The target is the YcgL domain-containing protein KSP9073_02626 from Kushneria: MTPTPLLCQIYKSPRQEEMFLYVDRTRGLDVVPQALLEGFGPPQSIMMMIMTPERTLARVDTARVIEALKEKGYYLQMPPGGDARTRDQAFDVSGGADDQSA

The starting design is a 90-residue minibinder: SEEREILRELADSVEEFLRLAAENSELLDEVVKNDGYVEALGASLAYVSSLFHSVEEGYRLARDFASKIKDKDKAELYLKTFDREFKKYQ

In silico complex, binder last:
Amino acid sequence: MTPTPLLCQIYKSPRQEEMFLYVDRTRGLDVVPQALLEGFGPPQSIMMMIMTPERTLARVDTARVIEALKEKGYYLQMPPGGDARTRDQAFDVSGGADDQSA
Amino acid sequence: SEEREILRELADSVEEFLRLAAENSELLDEVVKNDGYVEALGASLAYVSSLFHSVEEGYRLARDFASKIKDKDKAELYLKTFDREFKKYQ
């Protein structure tokens, strides 16, 4: 809480209802795989909050969101009963992007 | 719809965060310490207000939070950002 806060920018998908993308604001959308963004559509910025382990979110595991933000810089929230296969493909693509530029 | 319920939960989290910051000067100073945070907070309240508050209530909430910000330039930036974004949703 006293250290540098984790700023989380939240985007809504214009193509798929109930689909949200959480992004580390300091890293931005550049860390999100292009294939994910193609499926997600042009992200609509909606809210920012400071994400802490103490925050309880009813529809998402905060610990998993924080872990993903720190590790990959983003977390994709799928709608209930959404296509898990699409989500898995996006995560697979993100692995390749890690090693290229840095 | 289900999406609106998800947005309500996110909005409730944003509003709770703003309320806690307004009541705790140490937290408030932390979350308004730079222009990026201030702009993001203003934009967040604008989106939340566009969904769940009247125009009049949105501006009242924004002015109330801004009144707690000690740095006059930061308070003005917050209100300008809120106003610009809020108008986009109307």

The site centres on hydrophobic strand residues of the target, including Ile10, Phe20 and the stretch Ile46, Met47, Met48, Met49 and Ile50. Charged residues accompany them: Lys12 on a strand, and Glu17, Glu18, Arg55 and Arg59 in loops. The starting binder meets this surface with helices 1 and 3. Every structure and binding outcome here comes from computation, not from experiment. Each trial makes one or more swaps in the running best, initially the starting design, and is judged against it.

## Trial 1: positions 6 and 31

Ile6→Tyr + Val31→Ser ranks far lower. Binder Ile6 lies against target Glu18, Phe20 and Arg59, while Val31, on helix 2, has no steady partner. The variant has no reliable pose, and neither swap can be blamed alone.

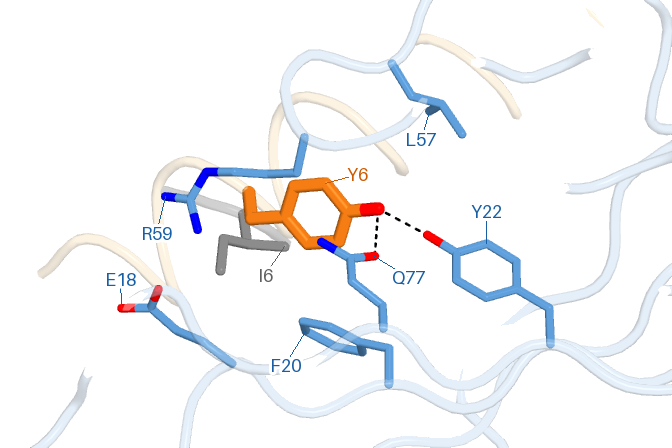
Ile6→Tyr, with the old side chain gray, the new one orange, and target residues including Glu18, Phe20 and Arg59 blue. Only one of the repeated predictions is pictured each time, with dashes for its possible hydrogen bonds; the text goes by what most predictions agree on, which may be fewer bonds.

## Trial 2: position 47

With Tyr47→Phe, the modelled interaction gets much weaker. This helix 3 tyrosine rests on target Ile46 and Met47. Only its hydroxyl is removed, yet the binder can no longer be placed with confidence, which the contacts do not explain.

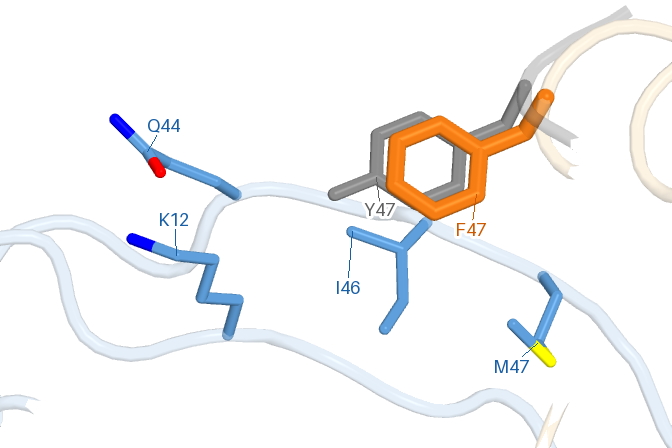
Tyr47→Phe beside target Lys12, Gln44, Ile46 and Met47.

## Trial 3: position 10

Leu10→Tyr is expected to hurt badly. From helix 1, the leucine reaches target Ile10, Met47 and Met49. The variant's pose is uncertain, but a polar hydroxyl may be costly to bury among these side chains.

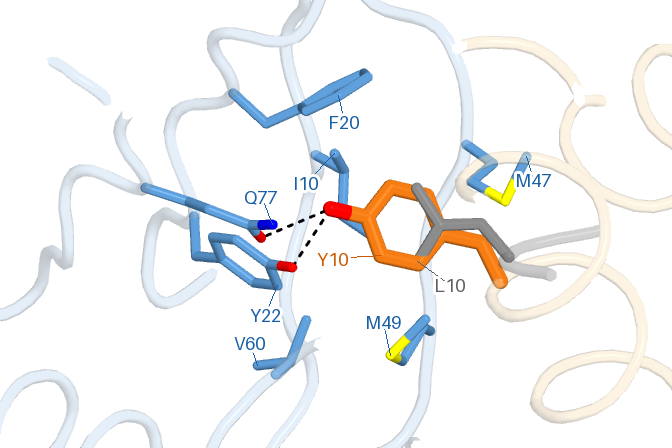
Leu10→Tyr among target Ile10, Phe20, Tyr22, Met47 and Met49.

## Trial 4: position 44

Predicted affinity decreases sharply with Ser44→Tyr. The helix 3 serine hydrogen-bonds to the backbone of target Met48, whereas the variant finds no dependable placement. So close an approach to the strand probably leaves no room for a ring.

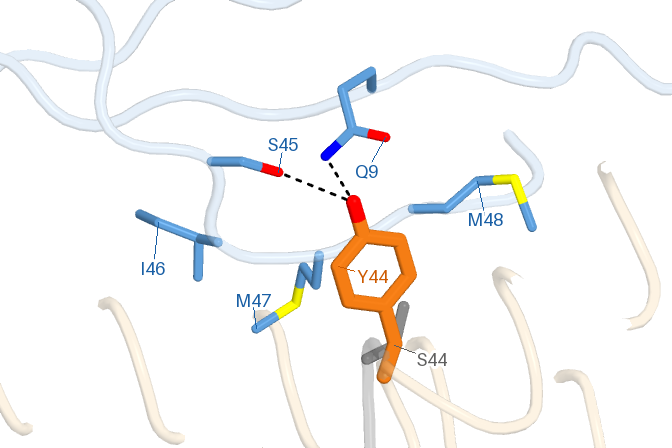
Ser44→Tyr near target Ile46, Met47 and Met48.

## Trial 5: position 3

Glu3→Asp is far inferior by the score. Binder Glu3, early in helix 1, forms a salt bridge with target Lys12, touches Glu17 and Glu18, and hydrogen-bonds to the Glu18 backbone. Aspartate keeps the charge but gives no trustworthy pose, suggesting that side-chain length matters.

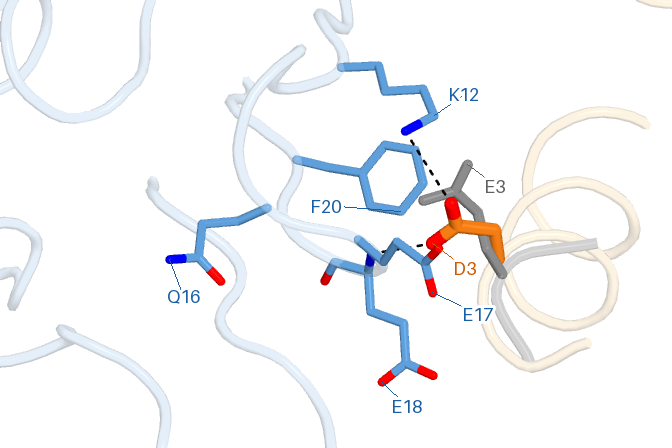
Glu3→Asp with target Lys12, Glu17 and Glu18.

## Trial 6: position 2

Glu2→Ser ranks higher and becomes the running best. The binder trades a salt bridge with target Arg59 for contact with target Glu18, and its Glu3 now also leans on target Lys12. A smaller residue may let this end of helix 1 settle more favorably.

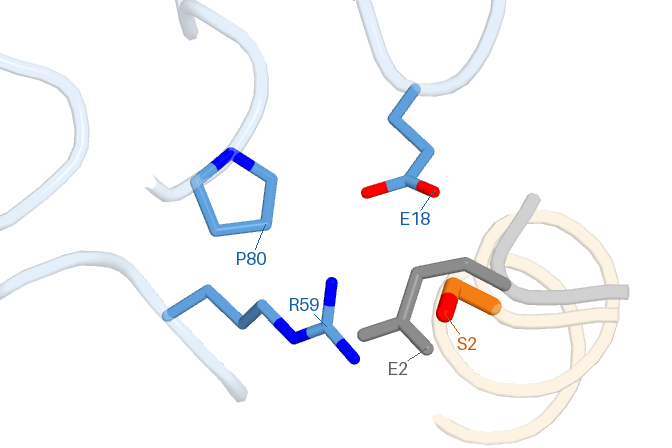
Glu2→Ser near target Glu18, Arg59 and Pro80.

## Trial 7: position 10

The modelled interaction gets weaker with Leu10→Ile. Isoleucine keeps target Ile10, Phe20 and Met47 but loses Tyr22. Other contacts go too, including the hydrogen bond from binder Glu9 to the backbone of target Ala58. Branching close to the backbone may fit this patch less well.

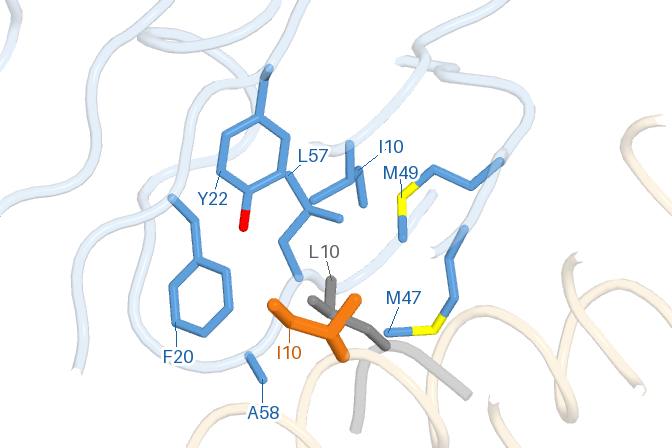
Leu10→Ile among target Ile10, Phe20, Tyr22 and Met47.

## Trial 8: position 3

Glu3→Asn greatly decreases predicted affinity. Asparagine retains the hydrogen bond to the backbone of target Glu18 and touches that residue, but loses Lys12 and Glu17. Like aspartate, it may simply be too short.

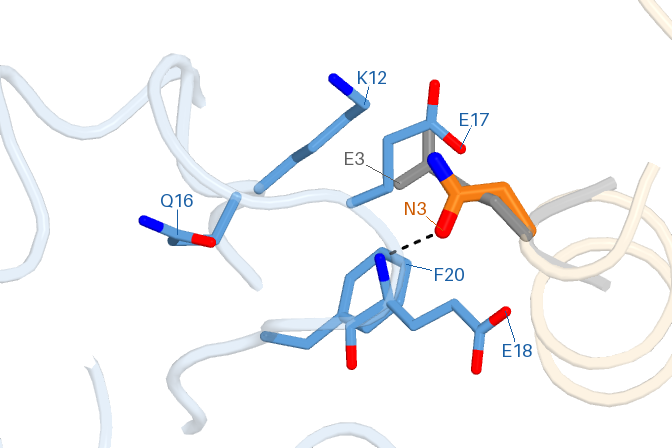
Glu3→Asn beside target Lys12, Glu17 and Glu18.

## Trial 9: position 13

Ser13→Gly is expected to help, and joins Ser2 in the running best. The helix 1 serine sits against target Met49 and Arg55, which glycine only grazes. Binder Tyr37 gains target Met48, while contacts with target Glu18, Pro5 and Ile50 are lost elsewhere. Glycine usually destabilizes a helix, but here it may relieve crowding; the contacts do not settle the reason.

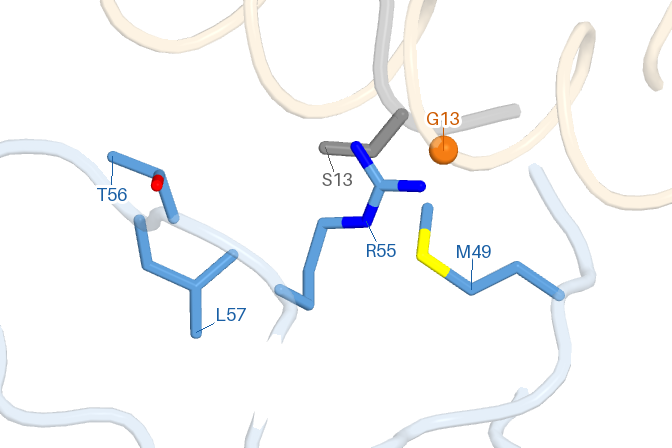
Ser13→Gly facing target Met49, Arg55, Thr56 and Leu57.

## Trial 10: position 47

Tyr47→Trp ranks far lower. The tyrosine's fit against target Ile46 and Met47 gives way to an uncertain pose. Since a smaller ring also fares poorly, this position appears to need tyrosine's particular shape or polarity.

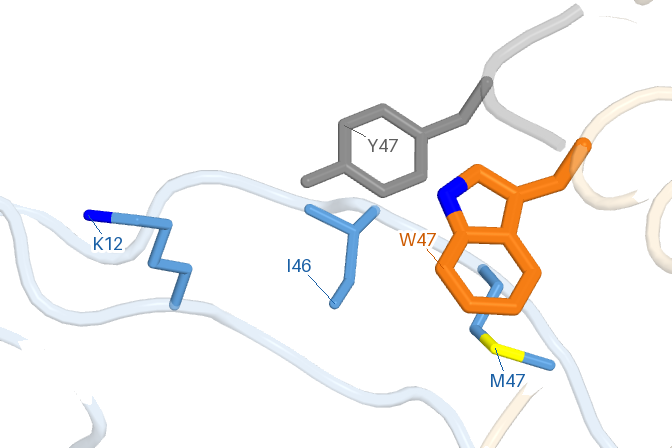
Tyr47→Trp next to target Lys12, Ile46 and Met47.

## Trial 11: position 10

Leu10→Val makes the modelled interaction much weaker. In the running best, leucine spans target Ile10, Tyr22, Met47 and Met49; with valine, no convincing complex emerges. Valine branches early like isoleucine and is smaller still, so it probably underfills the patch.

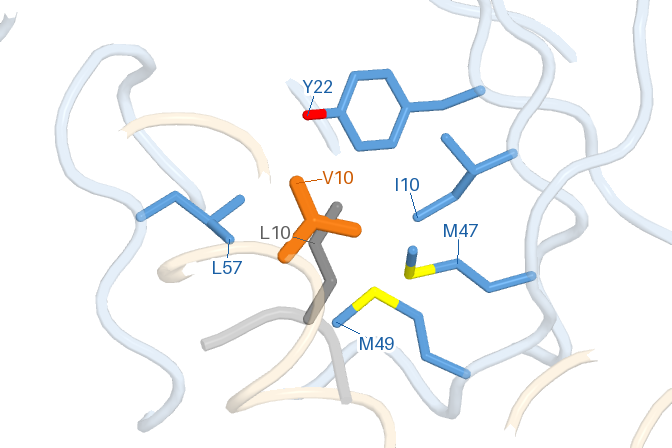
Leu10→Val among target Ile10, Tyr22, Met47 and Met49.

## Trial 12: position 3

Glu3→Tyr leaves predicted affinity about unchanged, and Glu3 stays. Tyrosine gives up the salt bridge to target Lys12 but also removes a negative charge near target Glu17. It still touches target Glu18 and Phe20, and its backbone hydrogen-bonds to Glu18. The salt bridge thus seems dispensable if the side chain is large enough to pack well.

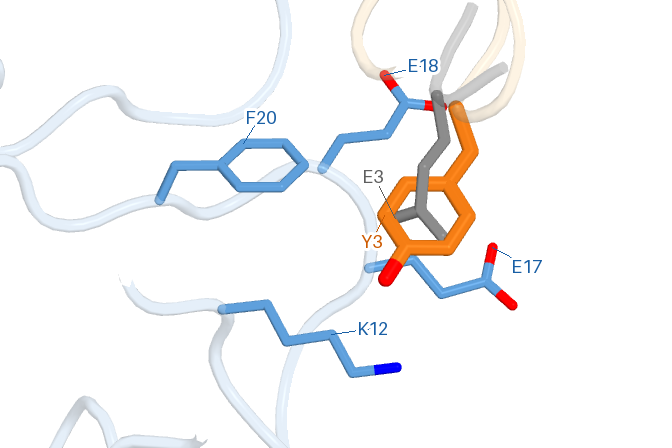
Glu3→Tyr with target Lys12, Glu17, Glu18 and Phe20.

## Trial 13: positions 11 and 48

Ala11→Tyr + Val48→Met is far inferior by the score. On helix 1, alanine just brushes target Met47, and tyrosine finds no lasting partner. On helix 3, methionine touches target Met47 as valine does. Losses elsewhere include binder Tyr47 against target Met47 and binder Leu10 against target Met49. The added bulk may disturb neighboring packing, but either swap could be responsible.

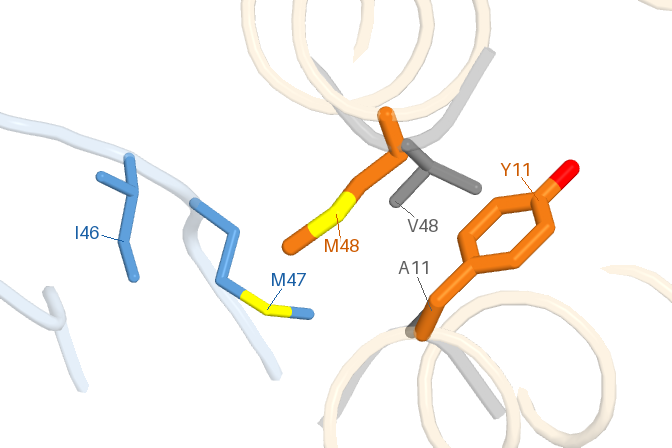
Ala11→Tyr + Val48→Met near target Ile46 and Met47.

## Trial 14: position 7

Leu7→Lys is expected to hurt severely. This helix 1 leucine covers target Phe20, and the lysine variant cannot be placed reliably. A charged group is probably a poor substitute for hydrocarbon here.

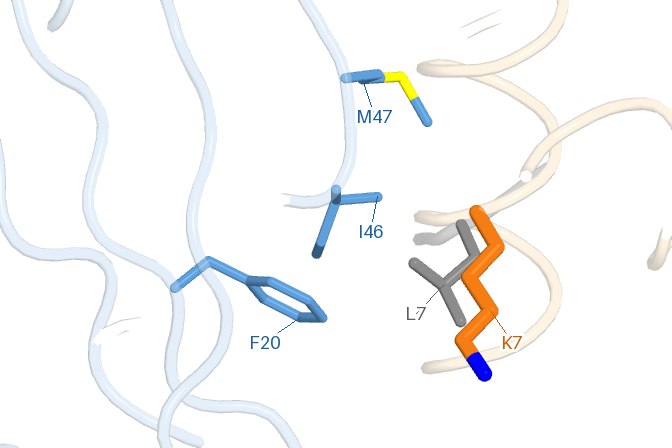
Leu7→Lys beside target Phe20, Ile46 and Met47.

## Trial 15: position 7

With Leu7→Arg, predicted affinity decreases steeply. Leucine's contact with target Phe20 again gives way to an unresolved pose. Cations can pair favorably with aromatic rings, but both results suggest that this spot prefers nonpolar packing.

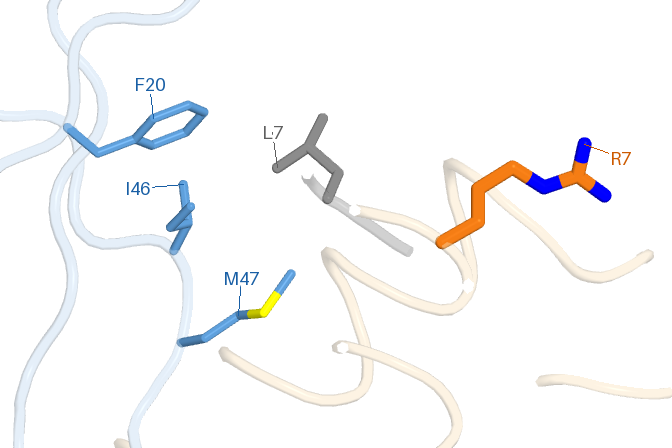
Leu7→Arg, laid onto the earlier design's pose, with target Phe20, Ile46 and Met47.

## Trial 16: position 21

Ala21→Leu is superior by the score and is carried forward. Neither side chain at this helix 1 position touches the target steadily in this comparison, so the contacts leave the gain unexplained.

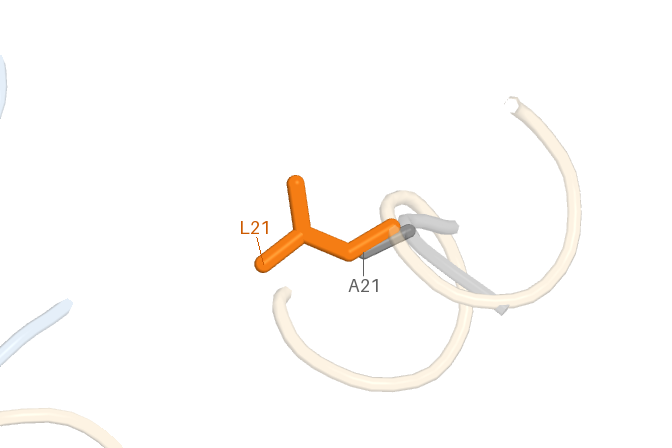
Ala21→Leu, with no target residue close enough to draw.

## Trial 17: positions 9 and 17

With Glu9→Gly + Phe17→Thr, the modelled interaction gets stronger, and both helix 1 swaps enter the running best. Glu9 touches target Leu57 and Ala58 and hydrogen-bonds to the latter's backbone, whereas glycine merely skims Thr56 and Leu57. Threonine gives up the phenylalanine's contacts with target Leu7 and Met48, keeps Met49 and Ile50, and adds a hydrogen bond to the Ile50 backbone.

Elsewhere, binder Glu5 gains a salt bridge with target Arg59, Leu10 reaches target Phe20, and Leu20 meets target Ile50. Smaller side chains may let the helix seat better, though neither swap can be credited separately.

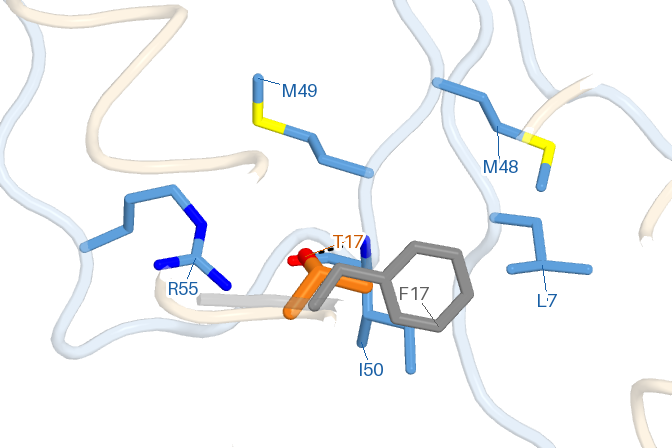
Phe17→Thr near target Leu7, Met48, Met49 and Ile50.

## Trial 18: position 10

Leu10→Phe ranks about the same, so leucine remains. The ring keeps all of leucine's partners and adds target Ile46 and Leu57, while binder Glu3 loses its packing against target Glu17. Broader contact need not improve a prediction. The contrast with tyrosine points to the hydroxyl as a liability, although that swap is made in a different background.

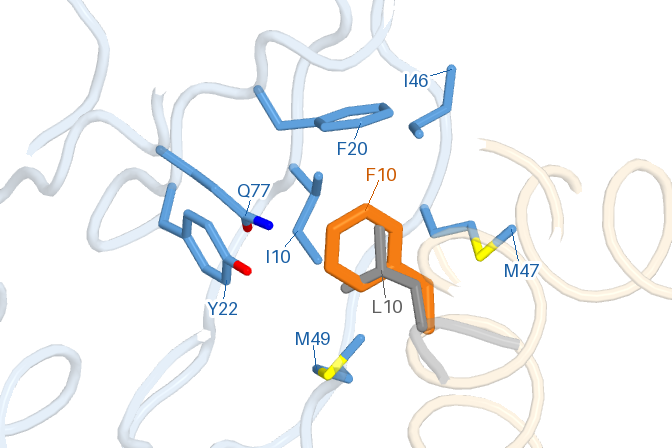
Leu10→Phe among target Ile10, Phe20, Tyr22, Ile46, Met47 and Met49.

## Trial 19: position 41

Leu41→Thr is expected to make little difference and is not kept. The helix 3 leucine lies on target Met48, which threonine hardly reaches. Binder Tyr37 and Ala40 also cover that methionine, perhaps making the loss tolerable.

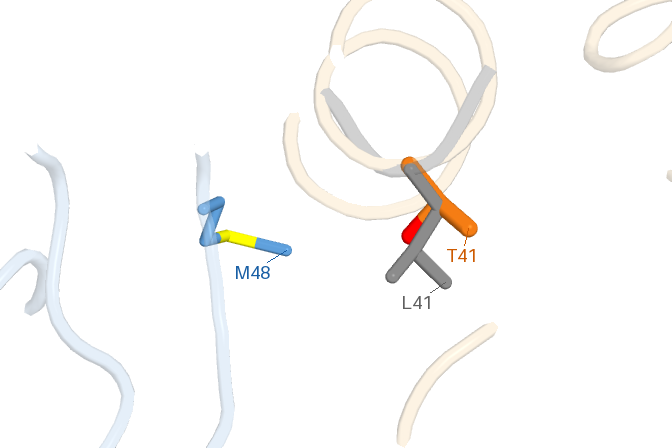
Leu41→Thr beside target Met48.

## The overall best

The best design carries Glu2→Ser + Glu9→Gly + Ser13→Gly + Phe17→Thr + Ala21→Leu. It ranks far higher than the start, and its interface is predicted with confidence.

Its sequence is: SSEREILRGLADGVEETLRLLAENSELLDEVVKNDGYVEALGASLAYVSSLFHSVEEGYRLARDFASKIKDKDKAELYLKTFDREFKKYQ

In this model, binder Ser2 hydrogen-bonds to target Glu18, and binder Glu5 and Glu16 form salt bridges with target Arg59 and Arg55, respectively. Binder Leu21 now joins Thr17 and Leu20 against target Ile50.

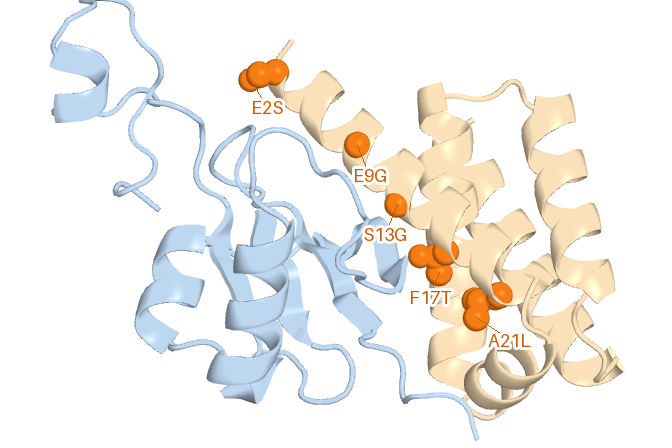
The final complex, with the target pale blue, the binder pale orange, and side chains that differ from the start as orange spheres.

## What this target wants

The predictions favor a nonpolar centre on binder helix 1, with Ile6 and Leu7 over target Phe20 and leucine or phenylalanine at position 10. On helix 3, they favor keeping the small Ser44 against the backbone of target Met48, and Tyr47 on target Ile46 and Met47; position 41 is more forgiving. Binder position 3 appears to need reach, which glutamate or tyrosine supplies. Higher-ranking designs also have small residues at positions 2 and 13, leucine at 21, and Gly9 together with Thr17.

The predictions argue against positive charge at binder position 7, short polar residues at 3, tyrosine or early-branching side chains at 10, a bulky ring at 44, and phenylalanine or tryptophan at 47. They also disfavor Tyr6 with Ser31 and Tyr11 with Met48 in the binder, each judged only as a pair.